Biochemist: The target is a DUF211 domain-containing protein from unclassified Candidatus Micrarchaeota, possibly just one domain of it: MSMHRAWLRSSTYKKRYSMVKVKLLVLDVMKPIDPGTIELSKSLNELPDVHLVDITITEVERKVEAIKILIEGTDLNYEAIRKLLERHGASIHNVERVTTNKV

The starting binder is a nanobody, numbered sequentially along its chain: QVQLQESGGGLVQAGGSLRLSCAASGTIVSNNVMGWYRQAPGKEREFVATIFPAGTTSYADSVKGRFTISRDNAKNTVYLQMNSLKPEDTAVYYCAVYRFRDGRRGVRPAYWGQGTQVTVSS

Predicted structure:
């Protein structure tokens, strides 16, 4: 297989990746006590392409909450989610799980 | 790994002010929830203040309105401005970084500095 054919397959590879969407994110997050999880969940659900938000408080320690956020949708925008969390005073510590799907 | 060094403690008269500093290694301050704790002789270490990467702060009721936590990300340093000091504020003050526990189920203050003594005379 020539180097030219390898380049063409790489271009096809890039095109296939543009059809791949993020469907699910599971995030480990630290947040202040306020605003609460209900308000945060509603705010996240207002983002485009978000269909389900599930928030679990795993521990509260001295004004800091550890939460796990599951977000399900059709074409999730990680940067929009991160910025929304930041506006609510939260910070993402880790992306525990990502699910993608080819459409 | 994580290195934290507190400074700025000392002896001050009641009603006075002090500013504590916590120098941290790398980008720890800009990327992590940071806290101040204090421990008086014979007592357990108690929470004083937190600051989040986004700038949100929280305080213990006993210091609210008198103490201000802040940071300078460029210097990777957290500060505690302590005003209207009282003899009851006498303690060793510690800077801490919050971390998830093993298994990522919980959160706790971890990685502590050696502390800086604050003594408030009446």
């Amino acid at each position: 297989m020539s180097m030219h054919r390898a380049w063409l397959r790489s271009s096809t590879y890039k095109k296939r990746y543009s059809m791949v969407k993020v469907k699910l994110l599971v995030l480990d997050v630290m947040k202040p006590i306020d605003p609460g999880t209900i308000e945060l969940s509603k705010s996240l659900n207002e983002l485009p392409d978000v269909h389900l938000v599930d928030i679990t408080i795993t521990e509260v320690e001295r004004k800091v909450e550890a939460i796990k956020i599951l977000i399900e949708g059709t074409d999730l925008n990680y940067e929009a989610i991160r910025k929304l969390l930041e506006r609510h005073g939260a910070s993402i510590h880790n992306v525990e799980r990502v699910t993608t799907n080819k459409v | 790994q994580v290195q934290l060094q507190e400074s700025g403690g000392g002896l001050v008269q009641a009603g006075g002010s002090l500013r504590l500093s916590c120098a941290a290694s790398g980008t720890i301050v800009s990327n992590n929830v940071m806290g101040w704790y204090r421990q008086a002789p014979g007592k357990e270490r108690e929470f004083v203040a937190t600051i989040f990467p986004a700038g949100t702060t929280s305080y213990a009721d006993s210091v609210k309105g008198r103490f201000t936590i802040s940071r300078d990300n460029a210097k990777n340093t957290v500060y505690l401005q302590m005003n209207s000091l009282k003899p009851e504020d006498t303690a060793v003050y510690y800077c801490a970084v919050y971390r998830f526990r093993d298994g990522r189920r919980g959160v706790r203050p971890a990685y502590w500095g050696q502390g800086t003594q604050v003594t408030v005379s009446s």

Where is the site?

Structural biologist: It lies mainly on target strands, with hydrophobic M30, V64 and A66 among charged residues such as D28, E59 and K68, and extends onto nearby loops. All structures and binding effects here come from prediction, not laboratory measurement.

Biochemist: Binder P109, in CDR3, rests against target E61. Does P109Q bind more tightly than the starting design?

Structural biologist: No, less tightly in the prediction. No reliable pose emerges; perhaps proline's rigidity supports the loop.

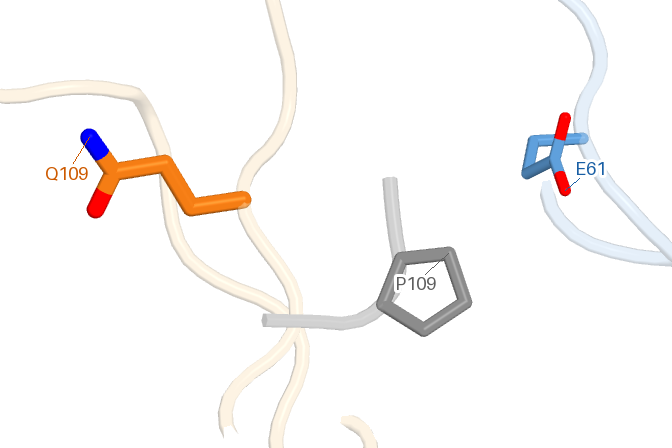
P109Q overlaid on the earlier pose near target E61, with the old side chain gray, the new orange and target residues blue. In every panel, a dashed line is a polar contact in that particular model; the discussion ignores those that don't recur across predictions.

Biochemist: Binder F52 touches target M30, K31, P32 and V64; F100 touches target D28, V29, M30, A66 and H93; G106 grazes the site. What does F52K+F100D+G106A do?

Structural biologist: Predicted binding suffers, and placement is uncertain. Burying charges near target M30 may be costly, though the mutations cannot be separated.

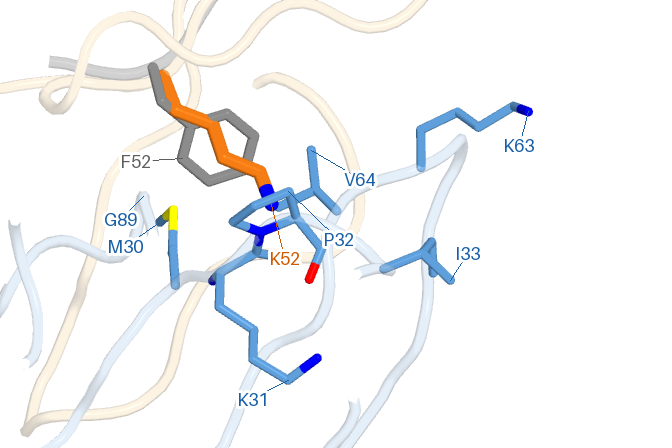
F52K overlaid on the earlier pose, near target M30, P32 and V64.

Biochemist: Binder P53, S58 and P109 meet target S91, K63 and E61, respectively. Is P53I+S58Y+P109I better or worse?

Structural biologist: Worse, the model suggests, with no dependable contacts. Replacing both prolines might loosen the loops.

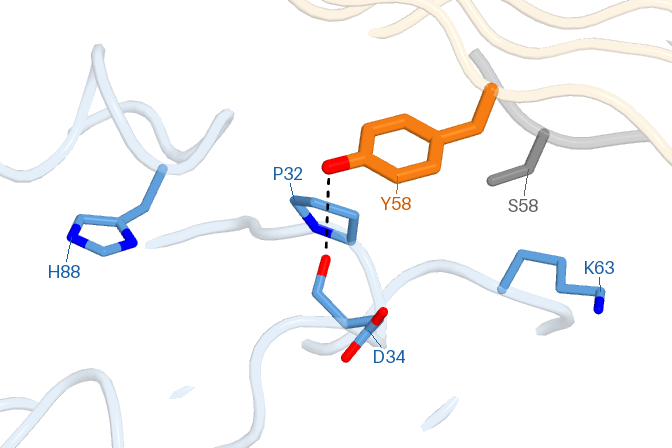
S58Y near target P32, D34, K63 and H88.

Biochemist: F52L+A54L+F100Y changes both phenylalanines at target M30, plus binder A54, which meets target E86 and G89. Does it bind more tightly?

Structural biologist: No, predicted binding is weaker. Without a trustworthy pose, the cause stays open.

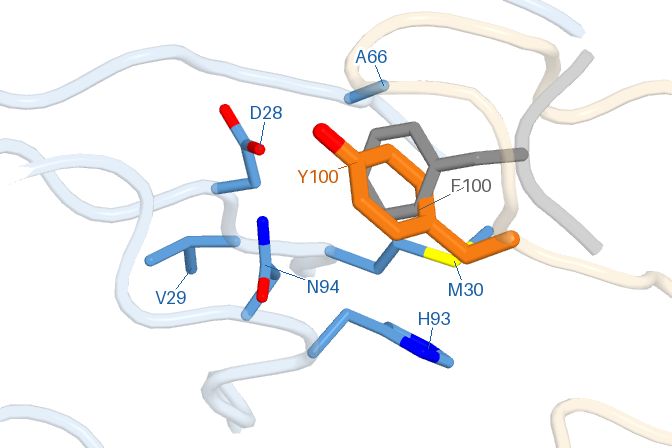
F100Y near target D28, M30 and H93.

Biochemist: Binder Y98 lies against target M30 and V64. What is the effect of Y98W?

Structural biologist: Unfavourable: computed binding suffers. The pose is unresolved, but tryptophan may be too bulky here.

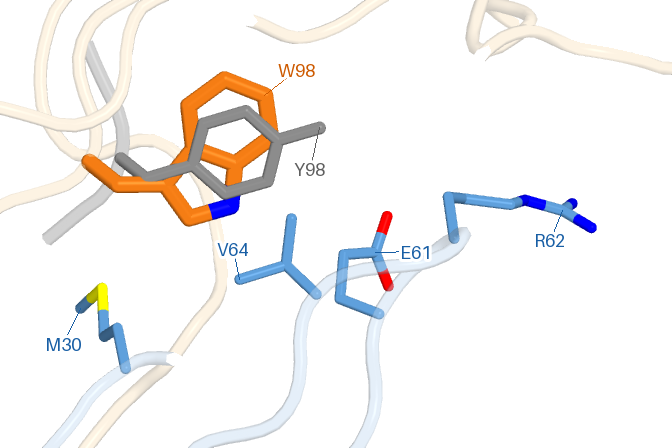
Y98W near target M30 and V64.

Biochemist: Binder T56 touches target P32, Y59 brushes target K63, and R104 forms a salt bridge with target D28 and touches N94. How does T56V+Y59W+R104G fare?

Structural biologist: Far better in the prediction, and it becomes the working design. V56 and W59 keep their predecessors' contacts, while G104 gives up the bridge and skims target D28, T58 and K68. Valine may suit the nonpolar proline, or glycine may relax CDR3, but no mutation earns individual credit.

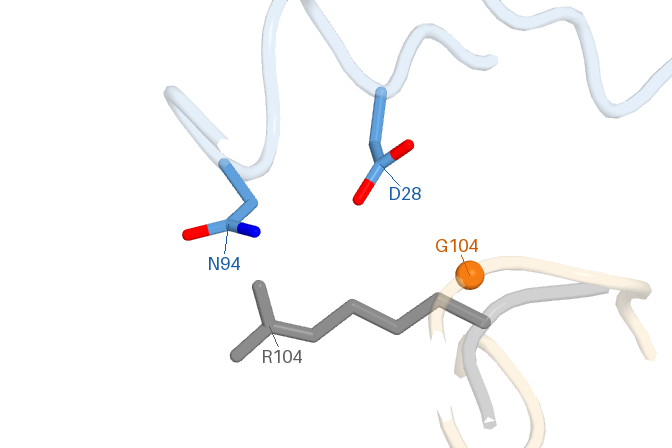
R104G near target D28 and N94.

Biochemist: Binder Y98 and F100 share target M30, and R105 has a backbone hydrogen bond with target T58. Does Y98F+F100Y+R105Y tighten binding?

Structural biologist: No, modelled binding is far weaker, with no settled pose. Removing one ring's hydroxyl and giving another ring one might disturb packing.

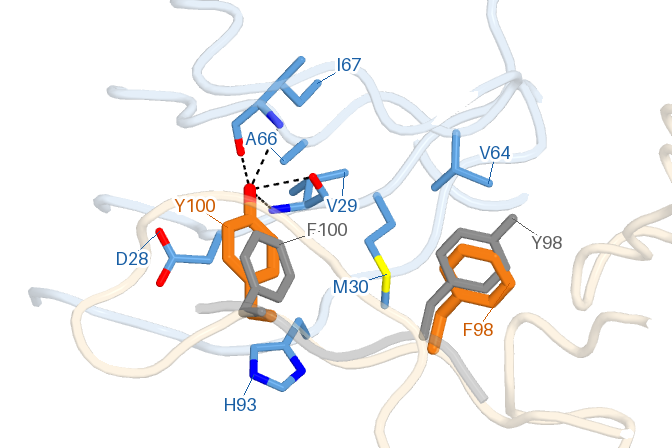
F100Y+Y98F near target M30, V64 and A66.

Biochemist: Binder F52 covers target M30, K31, P32 and V64. How would you characterise F52V?

Structural biologist: Strongly unfavourable for predicted binding. Its contacts are uncertain, but valine probably cannot span that patch.

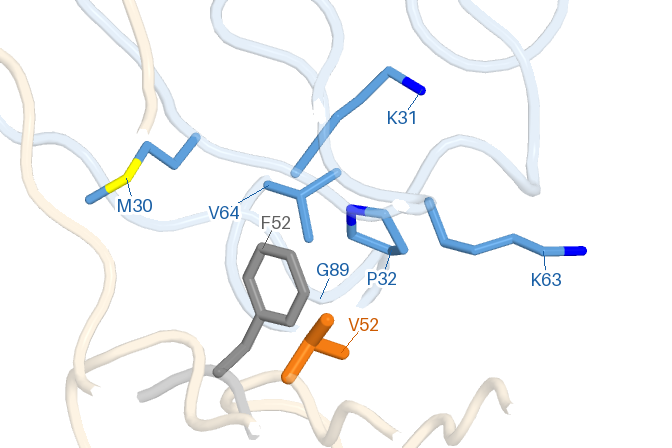
F52V near target M30, K31, P32 and V64.

Biochemist: Binder F100 contacts target D28, V29, M30, A66 and H93. Is F100L better or worse?

Structural biologist: Better, by prediction, so it joins the working design. Leucine touches target D28 and M30, while binder V107 loses target V64. The contacts alone don't explain the gain; a smaller hydrophobic residue may fit with less strain.

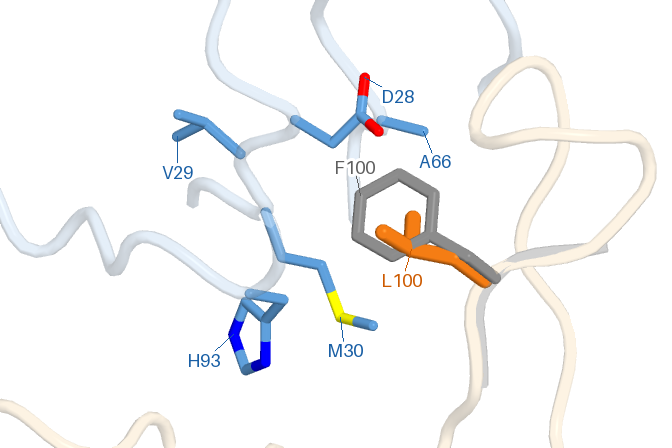
F100L near target D28, M30 and H93.

Biochemist: Returning to binder P109 against target E61, does P109L bind more tightly?

Structural biologist: No, far less tightly in the model. Leucine finds no lasting contact, and binder R105 loses its backbone bond with target T58, suggesting that proline organises CDR3.

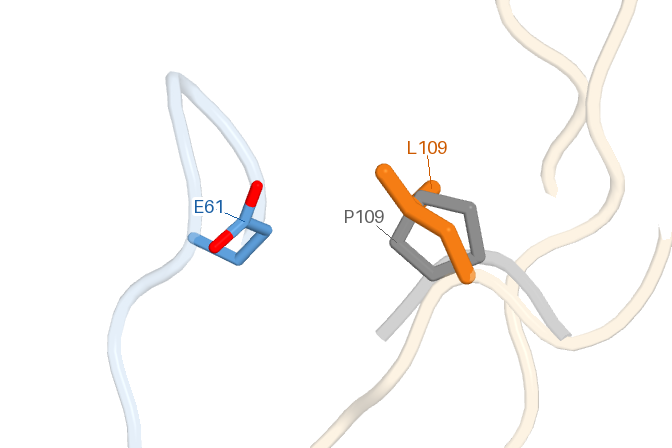
P109L near target E61.

Biochemist: Binder G103 only grazes target D28, K68 and E96. What does G103T do?

Structural biologist: Predicted binding suffers greatly, leaving no credible pose. The loop may need backbone angles that favour glycine.

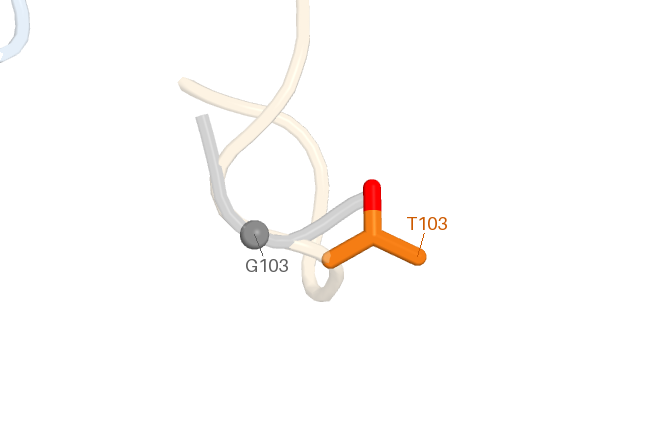
Close-up of G103T in the binder.

Biochemist: Binder F52 now rests on target K31, P32 and V64. Is F52D better or worse?

Structural biologist: Much worse, the model expects. Placement is unreliable, but a short, charged side chain presumably cannot replace the ring's packing.

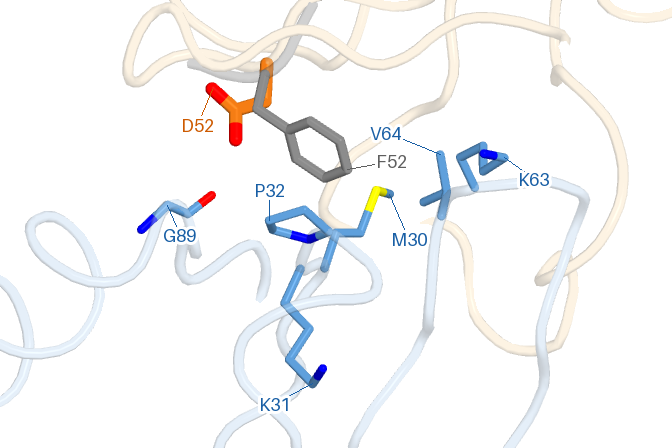
F52D overlaid on the earlier pose, near target K31, P32 and V64.

Biochemist: Binder R105 has that backbone bond with target T58. Does R105W bind more tightly?

Structural biologist: No, about as tightly in the prediction, so it is not kept. Tryptophan lies against target T58 and K68, perhaps trading the bond for comparable packing.

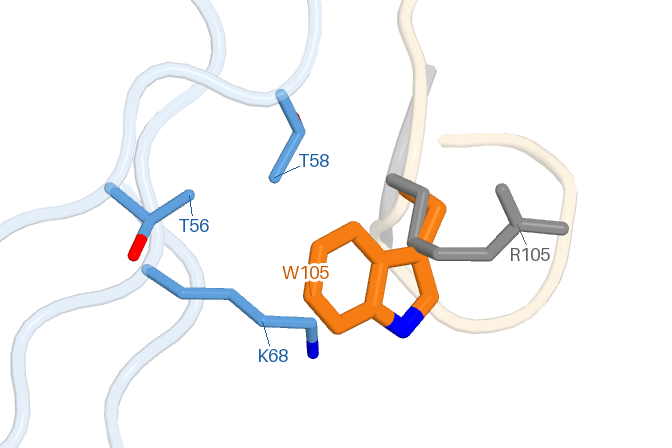
R105W near target T56, T58 and K68.

Biochemist: Binder A54 meets target E86 and G89, S58 meets target K63, and G106 skims the strands. What is the effect of A54L+S58N+G106M?

Structural biologist: Very unfavourable for computed binding, without a clear pose. Enlarging small residues may crowd the interface.

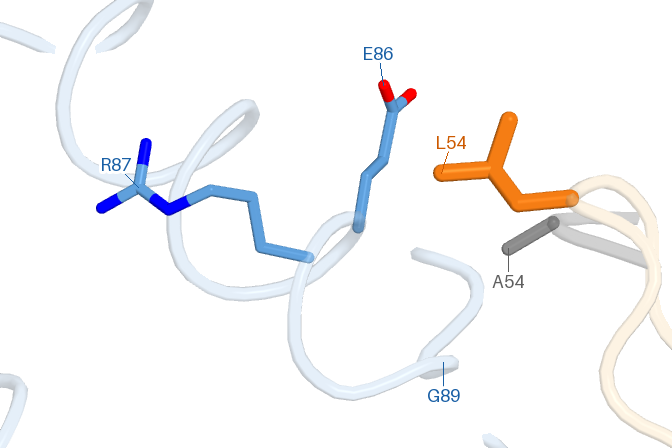
A54L near target E86, R87 and G89.

Biochemist: Binder P53 touches target S91, W59 brushes target K63, and G104 now has a backbone bond with target T58. How does P53I+W59Y+G104R fare?

Structural biologist: Far worse, by prediction, with uncertain contacts. Either undoing earlier mutations or losing proline could be responsible.

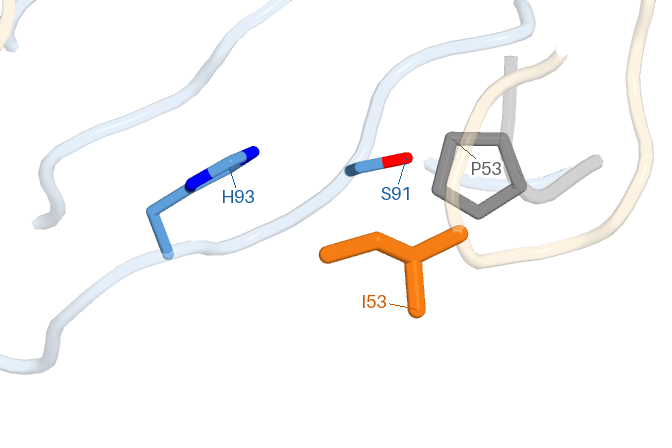
P53I near target S91 and H93.

Biochemist: Binder G106 lightly contacts target T58, E59 and A66. Does G106A tighten binding?

Structural biologist: No, predicted binding weakens. Those light contacts persist, but binder R101 loses its salt bridge with target E59, so the methyl may shift the loop.

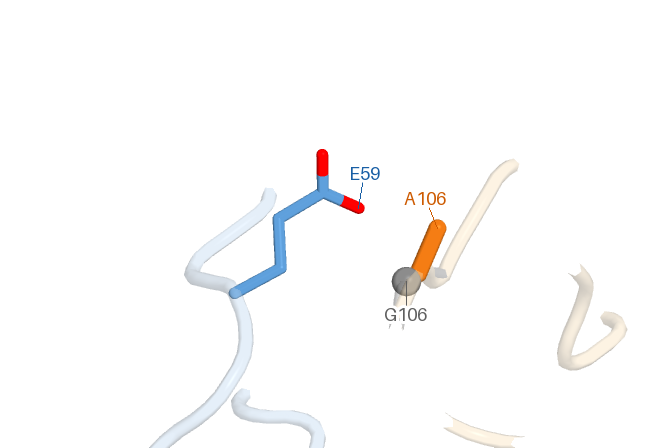
G106A near target E59.

Biochemist: Binder S58 touches target K63, D102 has no stable partner, and R105 bonds with target T58. What does S58D+D102E+R105W do?

Structural biologist: Modelled binding improves, and this mutant becomes the working design. D58 meets target K63, E102 stays unengaged, and W105 lies against target T58 and K68. Binder T50 and V107 gain contact with target V64, and G106 gains a backbone bond with target T58. Aspartate may complement the lysine's charge; since R105W alone is neutral, the gain probably needs at least one companion mutation.

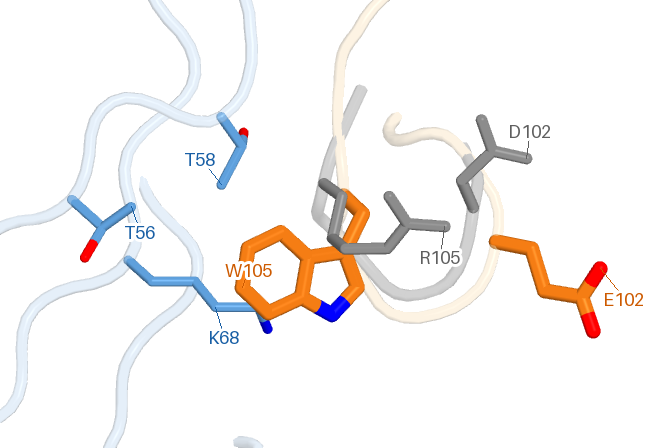
R105W+D102E with target T56, T58 and K68.

Biochemist: Binder Y98 covers target M30 and V64, L100 meets target D28, M30 and H93, and R101 pairs with target E59. Is Y98F+L100R+R101G better or worse?

Structural biologist: Much worse in the prediction, with no convincing pose. Placing charge beside methionine and removing the salt bridge are both plausible causes.

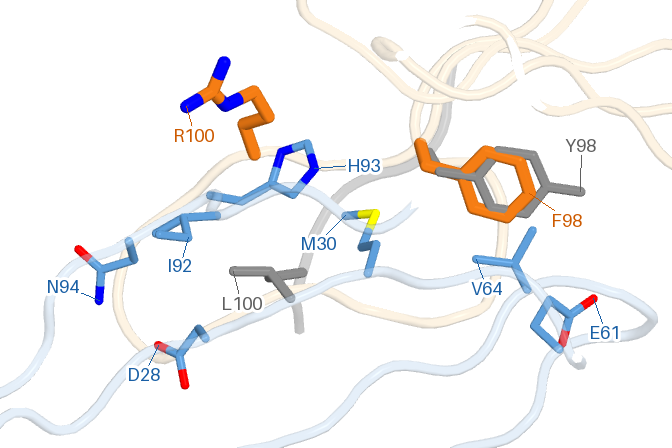
L100R+Y98F overlaid on the earlier pose, near target D28, M30 and V64.

Biochemist: Binder G103 now has a backbone hydrogen bond with target K68. Does G103L bind more tightly?

Structural biologist: No, less tightly, as computed. The bond survives, so that contact doesn't explain it; the loop may again prefer glycine's flexibility.

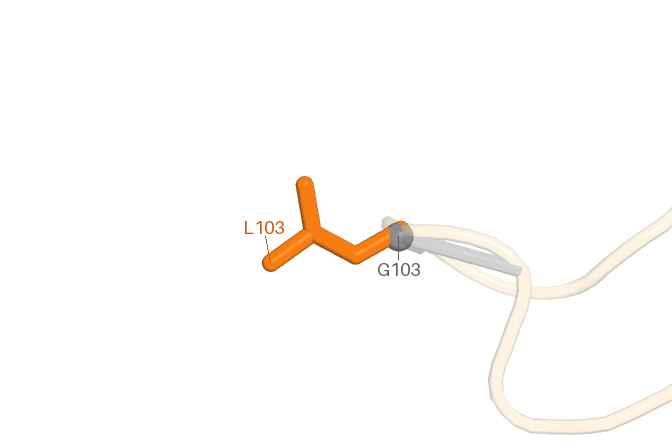
Close-up of G103L in the binder.

Biochemist: Which design is best overall?

Structural biologist: The one carrying T56V+S58D+Y59W+F100L+D102E+R104G+R105W. It has a confidently modelled interface and is predicted to bind far better than the start: QVQLQESGGGLVQAGGSLRLSCAASGTIVSNNVMGWYRQAPGKEREFVATIFPAGVTDWADSVKGRFTISRDNAKNTVYLQMNSLKPEDTAVYYCAVYRLREGGWGVRPAYWGQGTQVTVSS

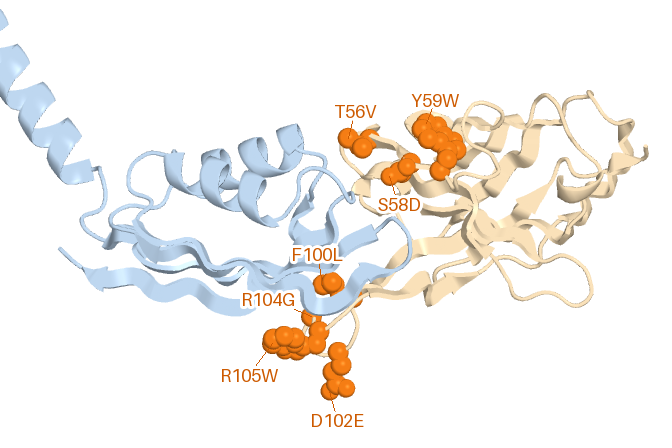
The final complex, with the target pale blue, the binder pale orange and side chains differing from the start as orange spheres.

Biochemist: What does this target want from a binder?

Structural biologist: The predictions favour well-fitted hydrophobic cover over target M30, P32 and V64. The binder supplies it through aromatic F52 and Y98, leucine rather than phenylalanine at 100, and valines at 33, 56 and 107. Around that core, binder R101 pairs with target E59, acidic D58 meets target K63, and W105 lies against target T58 and K68, although the last two mutations show a benefit only within a combination.

They also favour preserving CDR3's shape, with P109 and glycines at 103, 106 and possibly 104. Avoid small or charged residues at binder position 52, tryptophan at 98, added side chains at 103 or 106, and replacing P109.